Interviewer: The target is a PepSY domain-containing protein from Bradyrhizobium: MRVTAVAMLISTAASAATVAREDDRERRDAVRRAVEAGDVLPLSQILPRLRGRVAGDVTGIDVERQRGRWRYEFRVIGRDGRVREVYVDARSGEIERIEEK

The starting nanobody, numbered sequentially along its chain, is: QVQLQESGGGLVQAGGSLRLSCAASGRIDSDYAMGWFRQAPGKEREFVAAVRLSSGTTYYADSVKGRFTISRDNAKNTVFLQMNSLKPEDTAVYYCAGAKWLDDDGGLKIFDYWGKGTQVTVSS

Predicted structure:
């Protein structure tokens, strides 16, 4: 299940299974603390940068922690109708990988 | 290594037309896309149009479809944006942009090469 975790920028009502709710709150709190500490870039800075570089629409946003690092995951529907996941390193704001779904 | 140079911007009355050009230098081949983005004061930069250089397939933002036409001259590594029926809301700095193709089927275009921009001003 996808969870929007950047509390200062985007608040979403949890609509997922009960198991995901506690993980969502913990993740949101951890991302917020990391943004406040200057360790990762806020979504409000990264999302416009991505939108200004892509011929497509961002339709989904998630954040994950992997091996101690934060990564934003953007679902993008290209003008060709294909769906891609765009993975962005949250500390640097650089695109790490793009996967077709 | 790719450098992009725009030209053709200027001041035009509403309802008028302009043609923008973007010449690419450096290593450009058939697996690239080129296109245009624009940024009005106080707004995010937004996609306008793009063309895949190999196939000539074109893509347009909804706000310009039917009024703007992108075209290419592969021999000169140049793309053009013909802008007709211009409106004051088309006023912006227009940036040429380039991207290497990310997959074989014409997928997502994430533009990594940028020109300096050219101002287009549409007066009412």
């Amino acid at each position: 299940m996808r969870v929007t975790a950047v509390a200062m920028l985007i608040s979403t009502a949890a609509s997922a299974a009960t198991v995901a709710r506690e993980d969502d709150r913990e993740r949101r709190d951890a991302v917020r603390r990391a943004v406040e500490a200057g360790d990762v870039l806020p979504l409000s800075q990264i999302l416009p940068r991505l939108r200004g570089r892509v011929a497509g629409d961002v339709t989904g946003i998630d954040v994950e922690r992997q091996r101690g690092r934060w990564r934003y995951e953007f679902r993008v529907i290209g003008r060709d109708g294909r769906v891609r996941e765009v993975y962005v390193d949250a500390r640097s704001g650089e695109i790490e990988r793009i996967e077709e779904k | 290594q790719v450098q992009l140079q725009e030209s053709g911007g200027g001041l035009v009355q509403a309802g008028g037309s302009l043609r923008l050009s973007c010449a690419a230098s450096g290593r450009i081949d058939s697996d690239y896309a080129m296109g245009w983005f624009r940024q009005a004061p106080g707004k995010e930069r937004e996609f306008v149009a793009a063309v895949r250089l190999s196939s000539g397939t074109t893509y347009y933002a909804d706000s310009v479809k039917g009024r703007f036409t992108i075209s290419r001259d592969n021999a000169k590594n140049t793309v053009f944006l013909q802008m007709n029926s211009l409106k004051p809301e088309d006023t912006a700095v227009y940036y040429c942009a380039g991207a290497k193709w990310l997959d074989d089927d014409g997928g997502l275009k994430i533009f990594d090469y940028w020109g300096k921009g050219t101002q287009v001003t549409v007066s009412s």

Designer: All structures and binding effects here are computed, not measured.

Interviewer: What does G106D/F111V do in the nanobody's CDR3?

Designer: Computed binding goes down. The mutations add an acid at a flexible position and remove an aromatic ring, but neither design has a reliable placement on the target, so contacts cannot explain the loss. The starting design stays as the template.

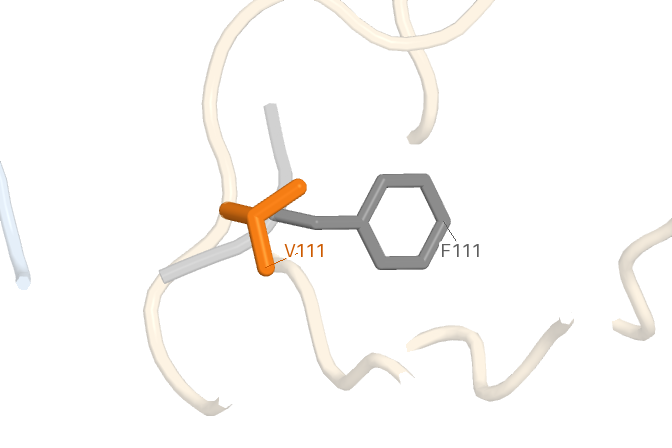
F111V is shown with no target residue near enough to draw; close-ups have old side chains in gray, new ones in orange and target residues in blue. The close-ups each come from a single predicted structure, whose polar contacts are dashed; the text counts only contacts that most of the models share.

Interviewer: And L102F/F111L, in the same loop?

Designer: It is predicted to bind worse, and is set aside. Leucine and phenylalanine trade places, preserving the loop's composition, and how the nanobody sits remains uncertain.

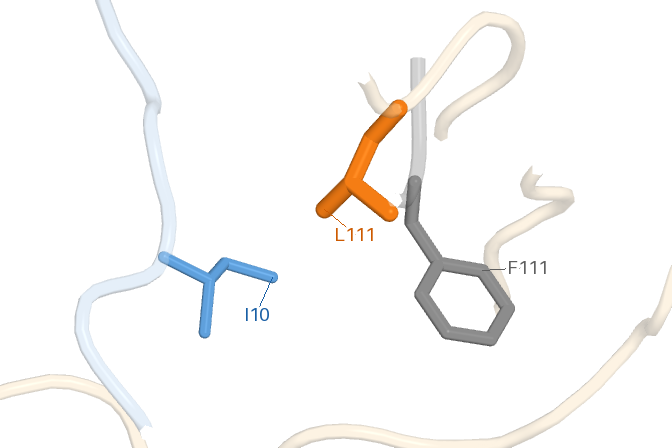
F111L is shown with target Ile10.

Interviewer: What about D105I/G106R?

Designer: That is a predicted loss too. CDR3 gives up an acid and a glycine for a hydrophobic branch and a positive charge, with no dependable complex to show why it suffers.

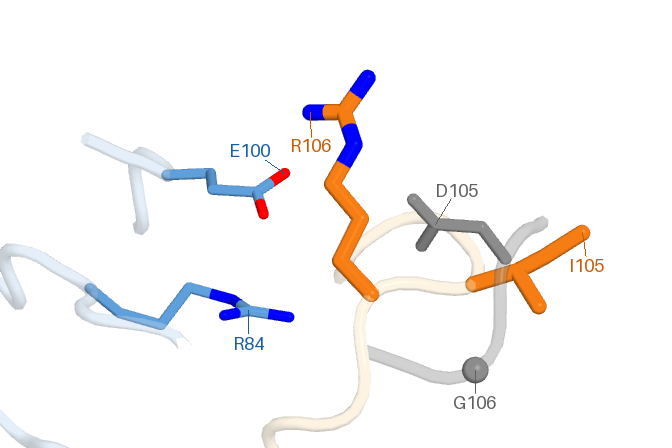
D105I/G106R is shown with target Arg84 and Glu100.

Interviewer: How does D103Y/L108Y/I110W/F111D fare?

Designer: It is predicted to be deleterious. Adding aromatic side chains to CDR3 while turning Phe111 into an acid still yields no clear binding mode. The template is unchanged.

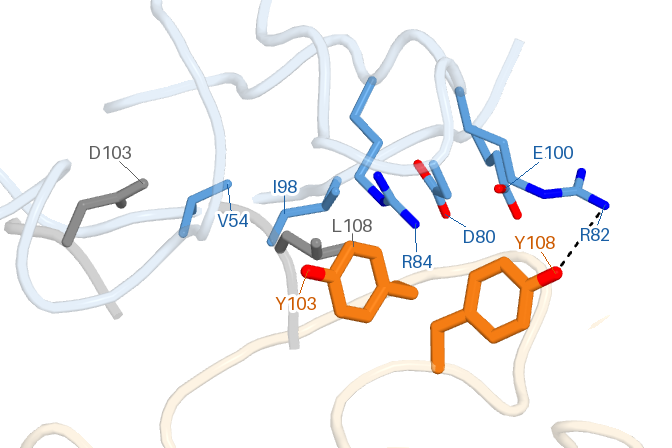
L108Y and D103Y appear with target residues including Val54, Arg84 and Ile98.

Interviewer: What happens with Y59I/D105G?

Designer: Computed binding goes up, and this becomes the template. A credible complex emerges, with Ile59 in CDR2 resting against target Arg79 and Gly105 in CDR3 grazing target Arg82. Glycine may let the loop adopt a shape that aspartate discourages, but the two mutations' effects cannot be separated.

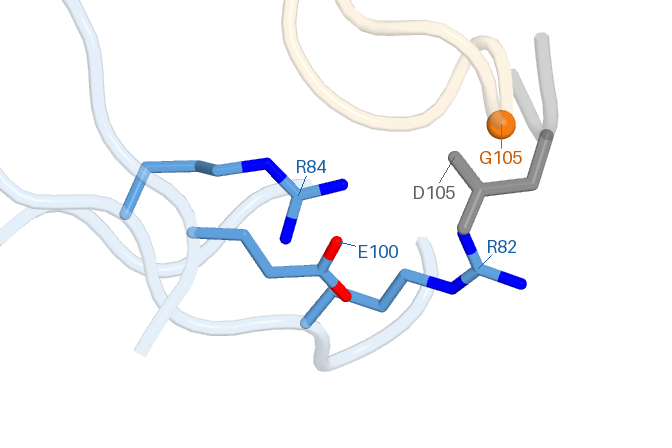
D105G is shown with target Arg82, Arg84 and Glu100.

Interviewer: On that template, what does G107S/I110Y do?

Designer: It brings a large predicted loss. In the template, binder Gly107 skims target Ala55 and Gly78 through Asp80, while binder Ile110 nestles against target Arg53, Val86, Ile95 and Ile98. The variant has no settled placement, perhaps because serine crowds the loop or tyrosine fits that largely hydrophobic patch poorly.

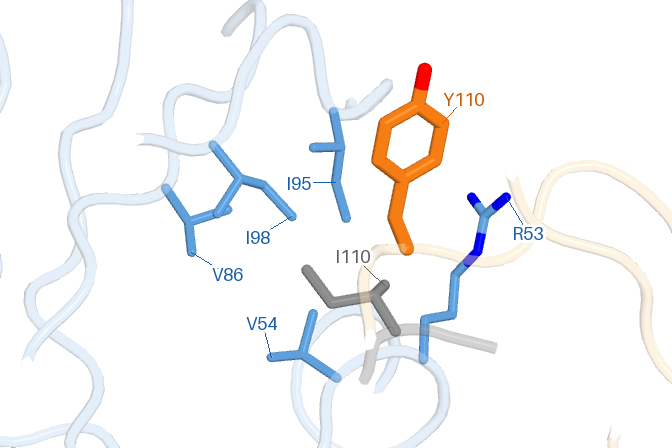
I110Y is shown with target Arg53, Val54, Val86, Ile95 and Ile98.

Interviewer: And smaller residues, with I110T/F111G?

Designer: The variant is predicted to bind far worse. Binder Phe111 normally lies against target Arg53, and their backbones share a hydrogen bond. Glycine removes the ring and may loosen that backbone, while threonine brings a hydroxyl to the hydrophobic patch. Either could explain why the complex becomes uncertain.

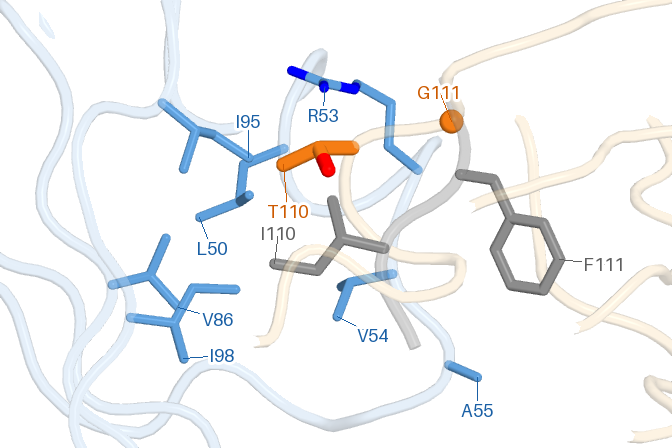
I110T/F111G appears with target residues including Arg53, Val86 and Ile95.

Interviewer: What about I59K/G105I/I110L/F111S?

Designer: It is predicted to be highly damaging, with no reliable complex left. Lysine would put a positive charge beside target Arg79, and serine removes the ring that meets target Arg53. Both are plausible causes, though the mutations at binder positions 105 and 110 may contribute.

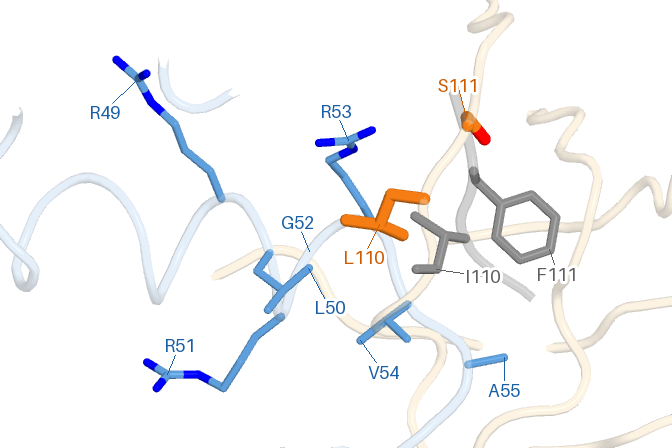
I110L and F111S are shown with target Arg49 through Ala55.

Interviewer: How does W101Y/G105W/I110F/F111Q compare?

Designer: Computed binding drops steeply, so the template stays. Its Trp101 and Ile110 both lean on target Ile95 and Ile98. Reshaping that pair, filling the glycine position with tryptophan and making position 111 polar may spoil the loop's fit, but the new contacts cannot be trusted.

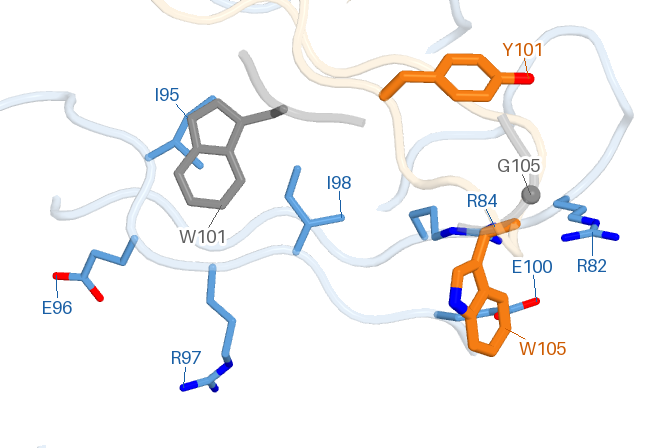
G105W and W101Y appear with target residues including Arg82, Ile95 and Ile98.

Interviewer: What does I59Y/K109L do?

Designer: It gives a large predicted gain and becomes the template. The restored Tyr59 meets target Asp80 as well as Arg79, so the earlier isoleucine is dispensable. Binder Leu109 keeps the backbone hydrogen bond that lysine makes with target Ala55. Elsewhere, framework Phe47 gains contact with target Arg79, while binder Asp103 and Ile110 lose touch with target Arg84 and Val86, respectively.

Tyrosine's broader surface may help, as may removing a positive charge near an arginine-rich site. Neither mutation is tested alone.

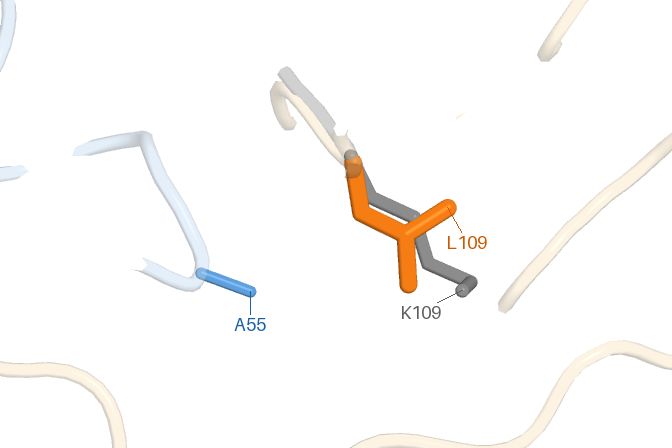
K109L is shown with target Ala55.

Interviewer: From there, what about L108Y/D112T?

Designer: That is predicted to be strongly deleterious. The template's Leu108 tucks against target Val54, Val76 and Arg84, and its Asp112 forms a salt bridge with target Arg53. Tyrosine may be too bulky for that space, and threonine cannot supply the charge. No convincing placement survives.

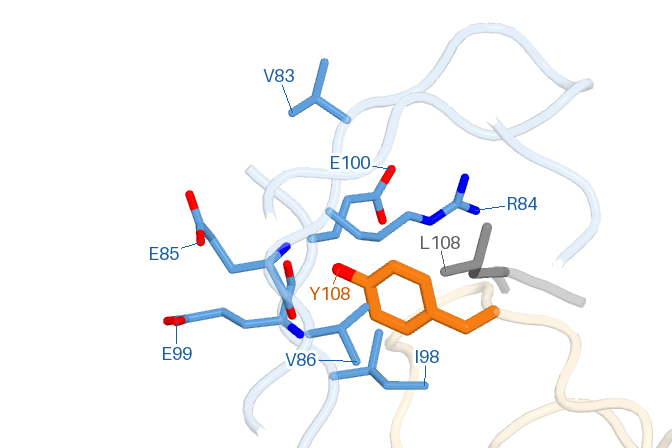
L108Y appears with target residues including Arg84, Val86 and Ile98.

Interviewer: And S55G/W101M/G105S/G106A?

Designer: This set is predicted to be advantageous and is carried forward. Position 55 in CDR2 has no lasting target contact before or after. Binder Met101 gives up tryptophan's contact with target Ile98, which binder Ser105 now brushes in place of target Arg82.

Binder Ala106 retains a backbone hydrogen bond to target Arg84, and neighbouring Gly107 gains one. Framework Glu44 also comes against target Pro48. Replacing the loop's glycines may steady it, although no single mutation can take the credit.

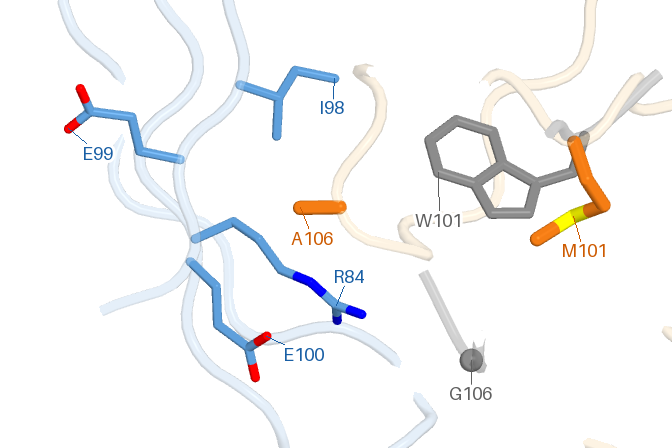
G106A and W101M are shown with target Arg84, Ile98, Glu99 and Glu100.

Interviewer: What is the result of Y59K/F111L?

Designer: Computed binding falls sharply, and the placement becomes unreliable. The binder loses one ring against target Arg79 and Asp80 and another against target Arg53. Lysine may be repelled by Arg79, and leucine, though hydrophobic, lacks the flat face that often suits an arginine.

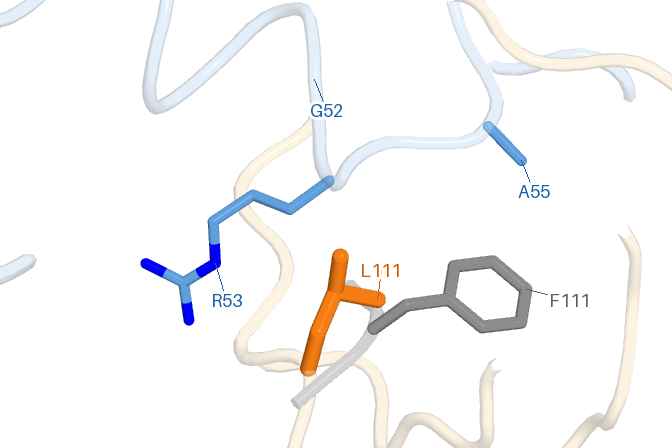
F111L is shown with target Gly52, Arg53 and Ala55.

Interviewer: How about Y59R/D104Q?

Designer: It is predicted to bind much worse. Binder Arg59 still touches target Arg79 but no longer Asp80, while binder Gln104 grazes target Ile98 just as aspartate does. Target Arg79 loses its hydrogen bond to the backbone of framework Tyr60 and its salt bridge with framework Asp62.

Binder Lys65 is no longer close to that like charge, and binder Phe111 adds a backbone hydrogen bond to target Arg53, but these apparently do not compensate. The pattern suggests that a positive charge at position 59 unsettles the contacts around Arg79.

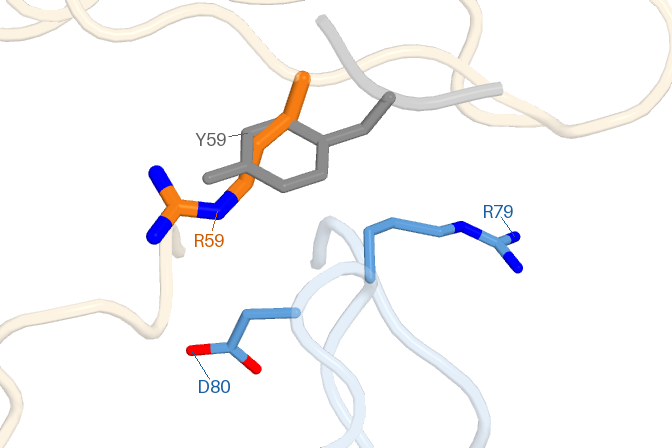
Y59R is shown with target Arg79 and Asp80.

Interviewer: What does Y59E/G107N/I110V/F111E give?

Designer: A large predicted loss, with no well-defined complex. Glutamates might seem suited to target Arg79 and Arg53, but they replace the rings lying against those residues. Asparagine may also distort the binder backbone where Gly107 bonds to target Arg84, and valine offers target Ile95 less surface.

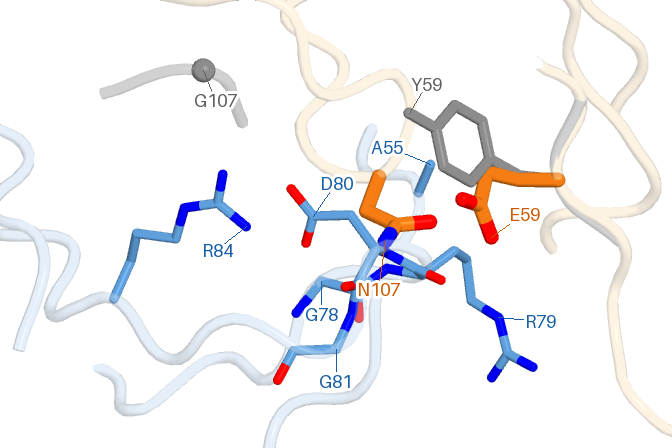
G107N and Y59E appear with target residues including Arg79, Asp80 and Arg84.

Interviewer: And S105Q/L108M/L109Q/I110L?

Designer: That is predicted to be very damaging. In the template, Leu108 fits among target Val54, Val76, Arg84 and Ile98. Binder Leu109 covers target Ala55, and binder Ile110 meets target Arg53 and Ile95. Methionine and leucine alter the branching, while the glutamines add polar bulk. Shape may matter as much as hydrophobicity, but the variant's placement is too uncertain to tell.

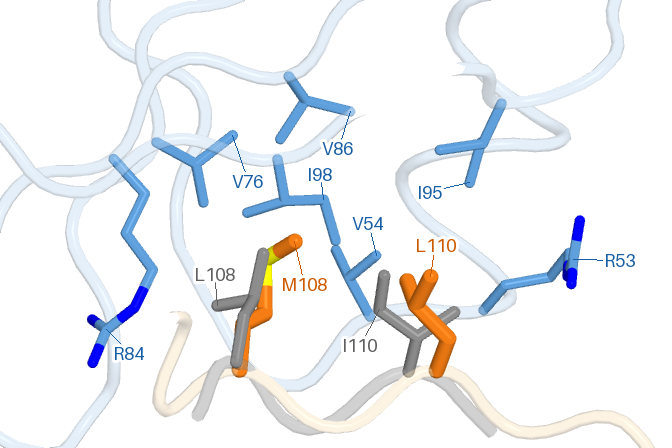
L108M and I110L appear with target residues including Val54, Val76 and Ile95.

Interviewer: What about Y59D/D104W/L109I/F111E?

Designer: Computed binding goes far down, leaving no trustworthy arrangement. Acids again displace the rings facing target Arg79 and Arg53. Tryptophan adds bulk near target Ile98, and isoleucine branches close to the backbone that pairs with target Ala55. Any of these could contribute.

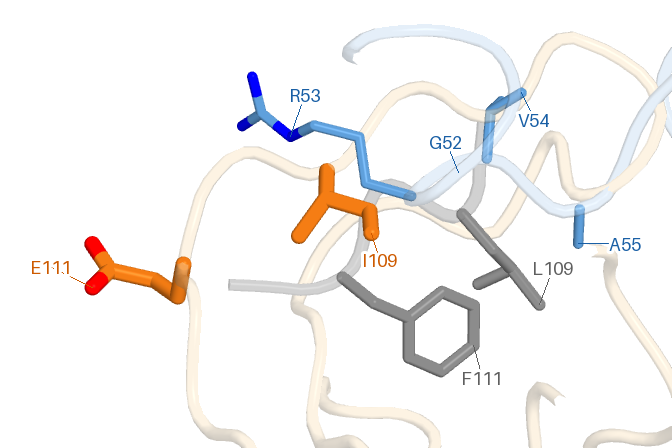
L109I and F111E are shown with target Gly52 through Ala55.

Interviewer: How does R52K/I110E fare?

Designer: It is predicted to bind far worse, and loses its defined placement. Arg52 in CDR2 has no persistent target contact, and lysine preserves its charge. Suspicion therefore falls on binder Glu110, which would put a charge against target Ile95, even with target Arg53 nearby.

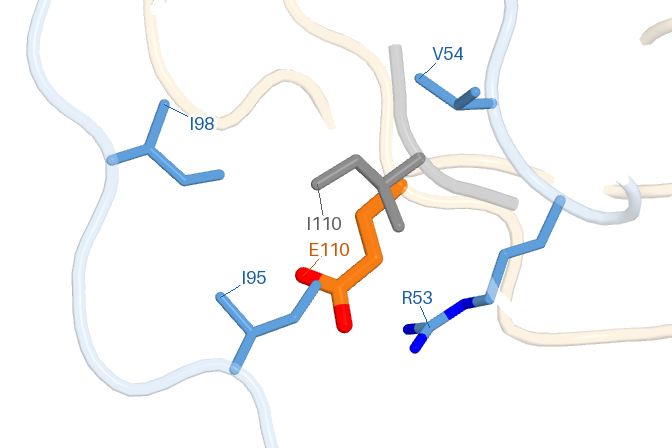
I110E is shown with target Arg53, Val54, Ile95 and Ile98.

Interviewer: Which design comes out best overall?

Designer: The template carrying S55G/W101M/D105S/G106A/K109L relative to the start. It is predicted to bind far better than the starting nanobody, with a confidently modelled interface: QVQLQESGGGLVQAGGSLRLSCAASGRIDSDYAMGWFRQAPGKEREFVAAVRLSGGTTYYADSVKGRFTISRDNAKNTVFLQMNSLKPEDTAVYYCAGAKMLDDSAGLLIFDYWGKGTQVTVSS

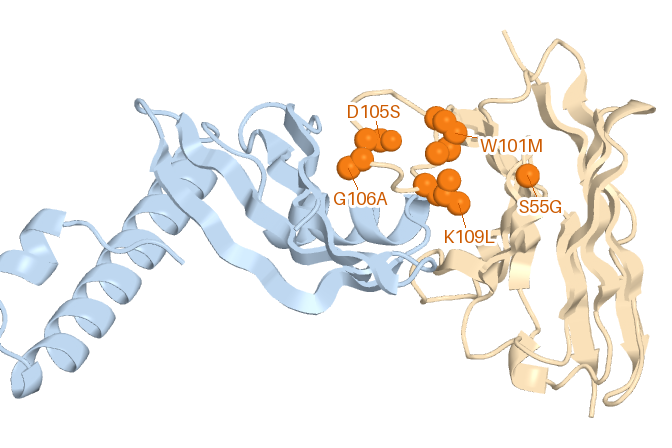
The whole final complex is shown with the target in pale blue, the binder in pale orange and side chains that differ from the start as orange spheres.

Interviewer: What does this target want from a binder?

Designer: The predictions favor a CDR3 that pairs its backbone at positions 109 and 111 with target Ala55 and Arg53. They favor leucines at binder positions 108 and 109, isoleucine at 110, and Phe111 and Asp112 to give target Arg53 a ring and a countercharge. Small residues at binder positions 106 and 107 offer their backbone to target Arg84.

Target Arg79 is held in a similar way, by binder Tyr59 and Phe47, the acid Asp62 and the Tyr60 backbone. Framework Phe37, Glu44, Arg45 and Trp114 meet the target around Pro48 and Arg51 through Val54, though no variant tests them.

The predictions argue against charged residues at binder position 59, losing the ring at 111, enlarging Gly107 and reshaping Leu108 or Ile110. Since every variant combines mutations, each of these preferences remains an inference.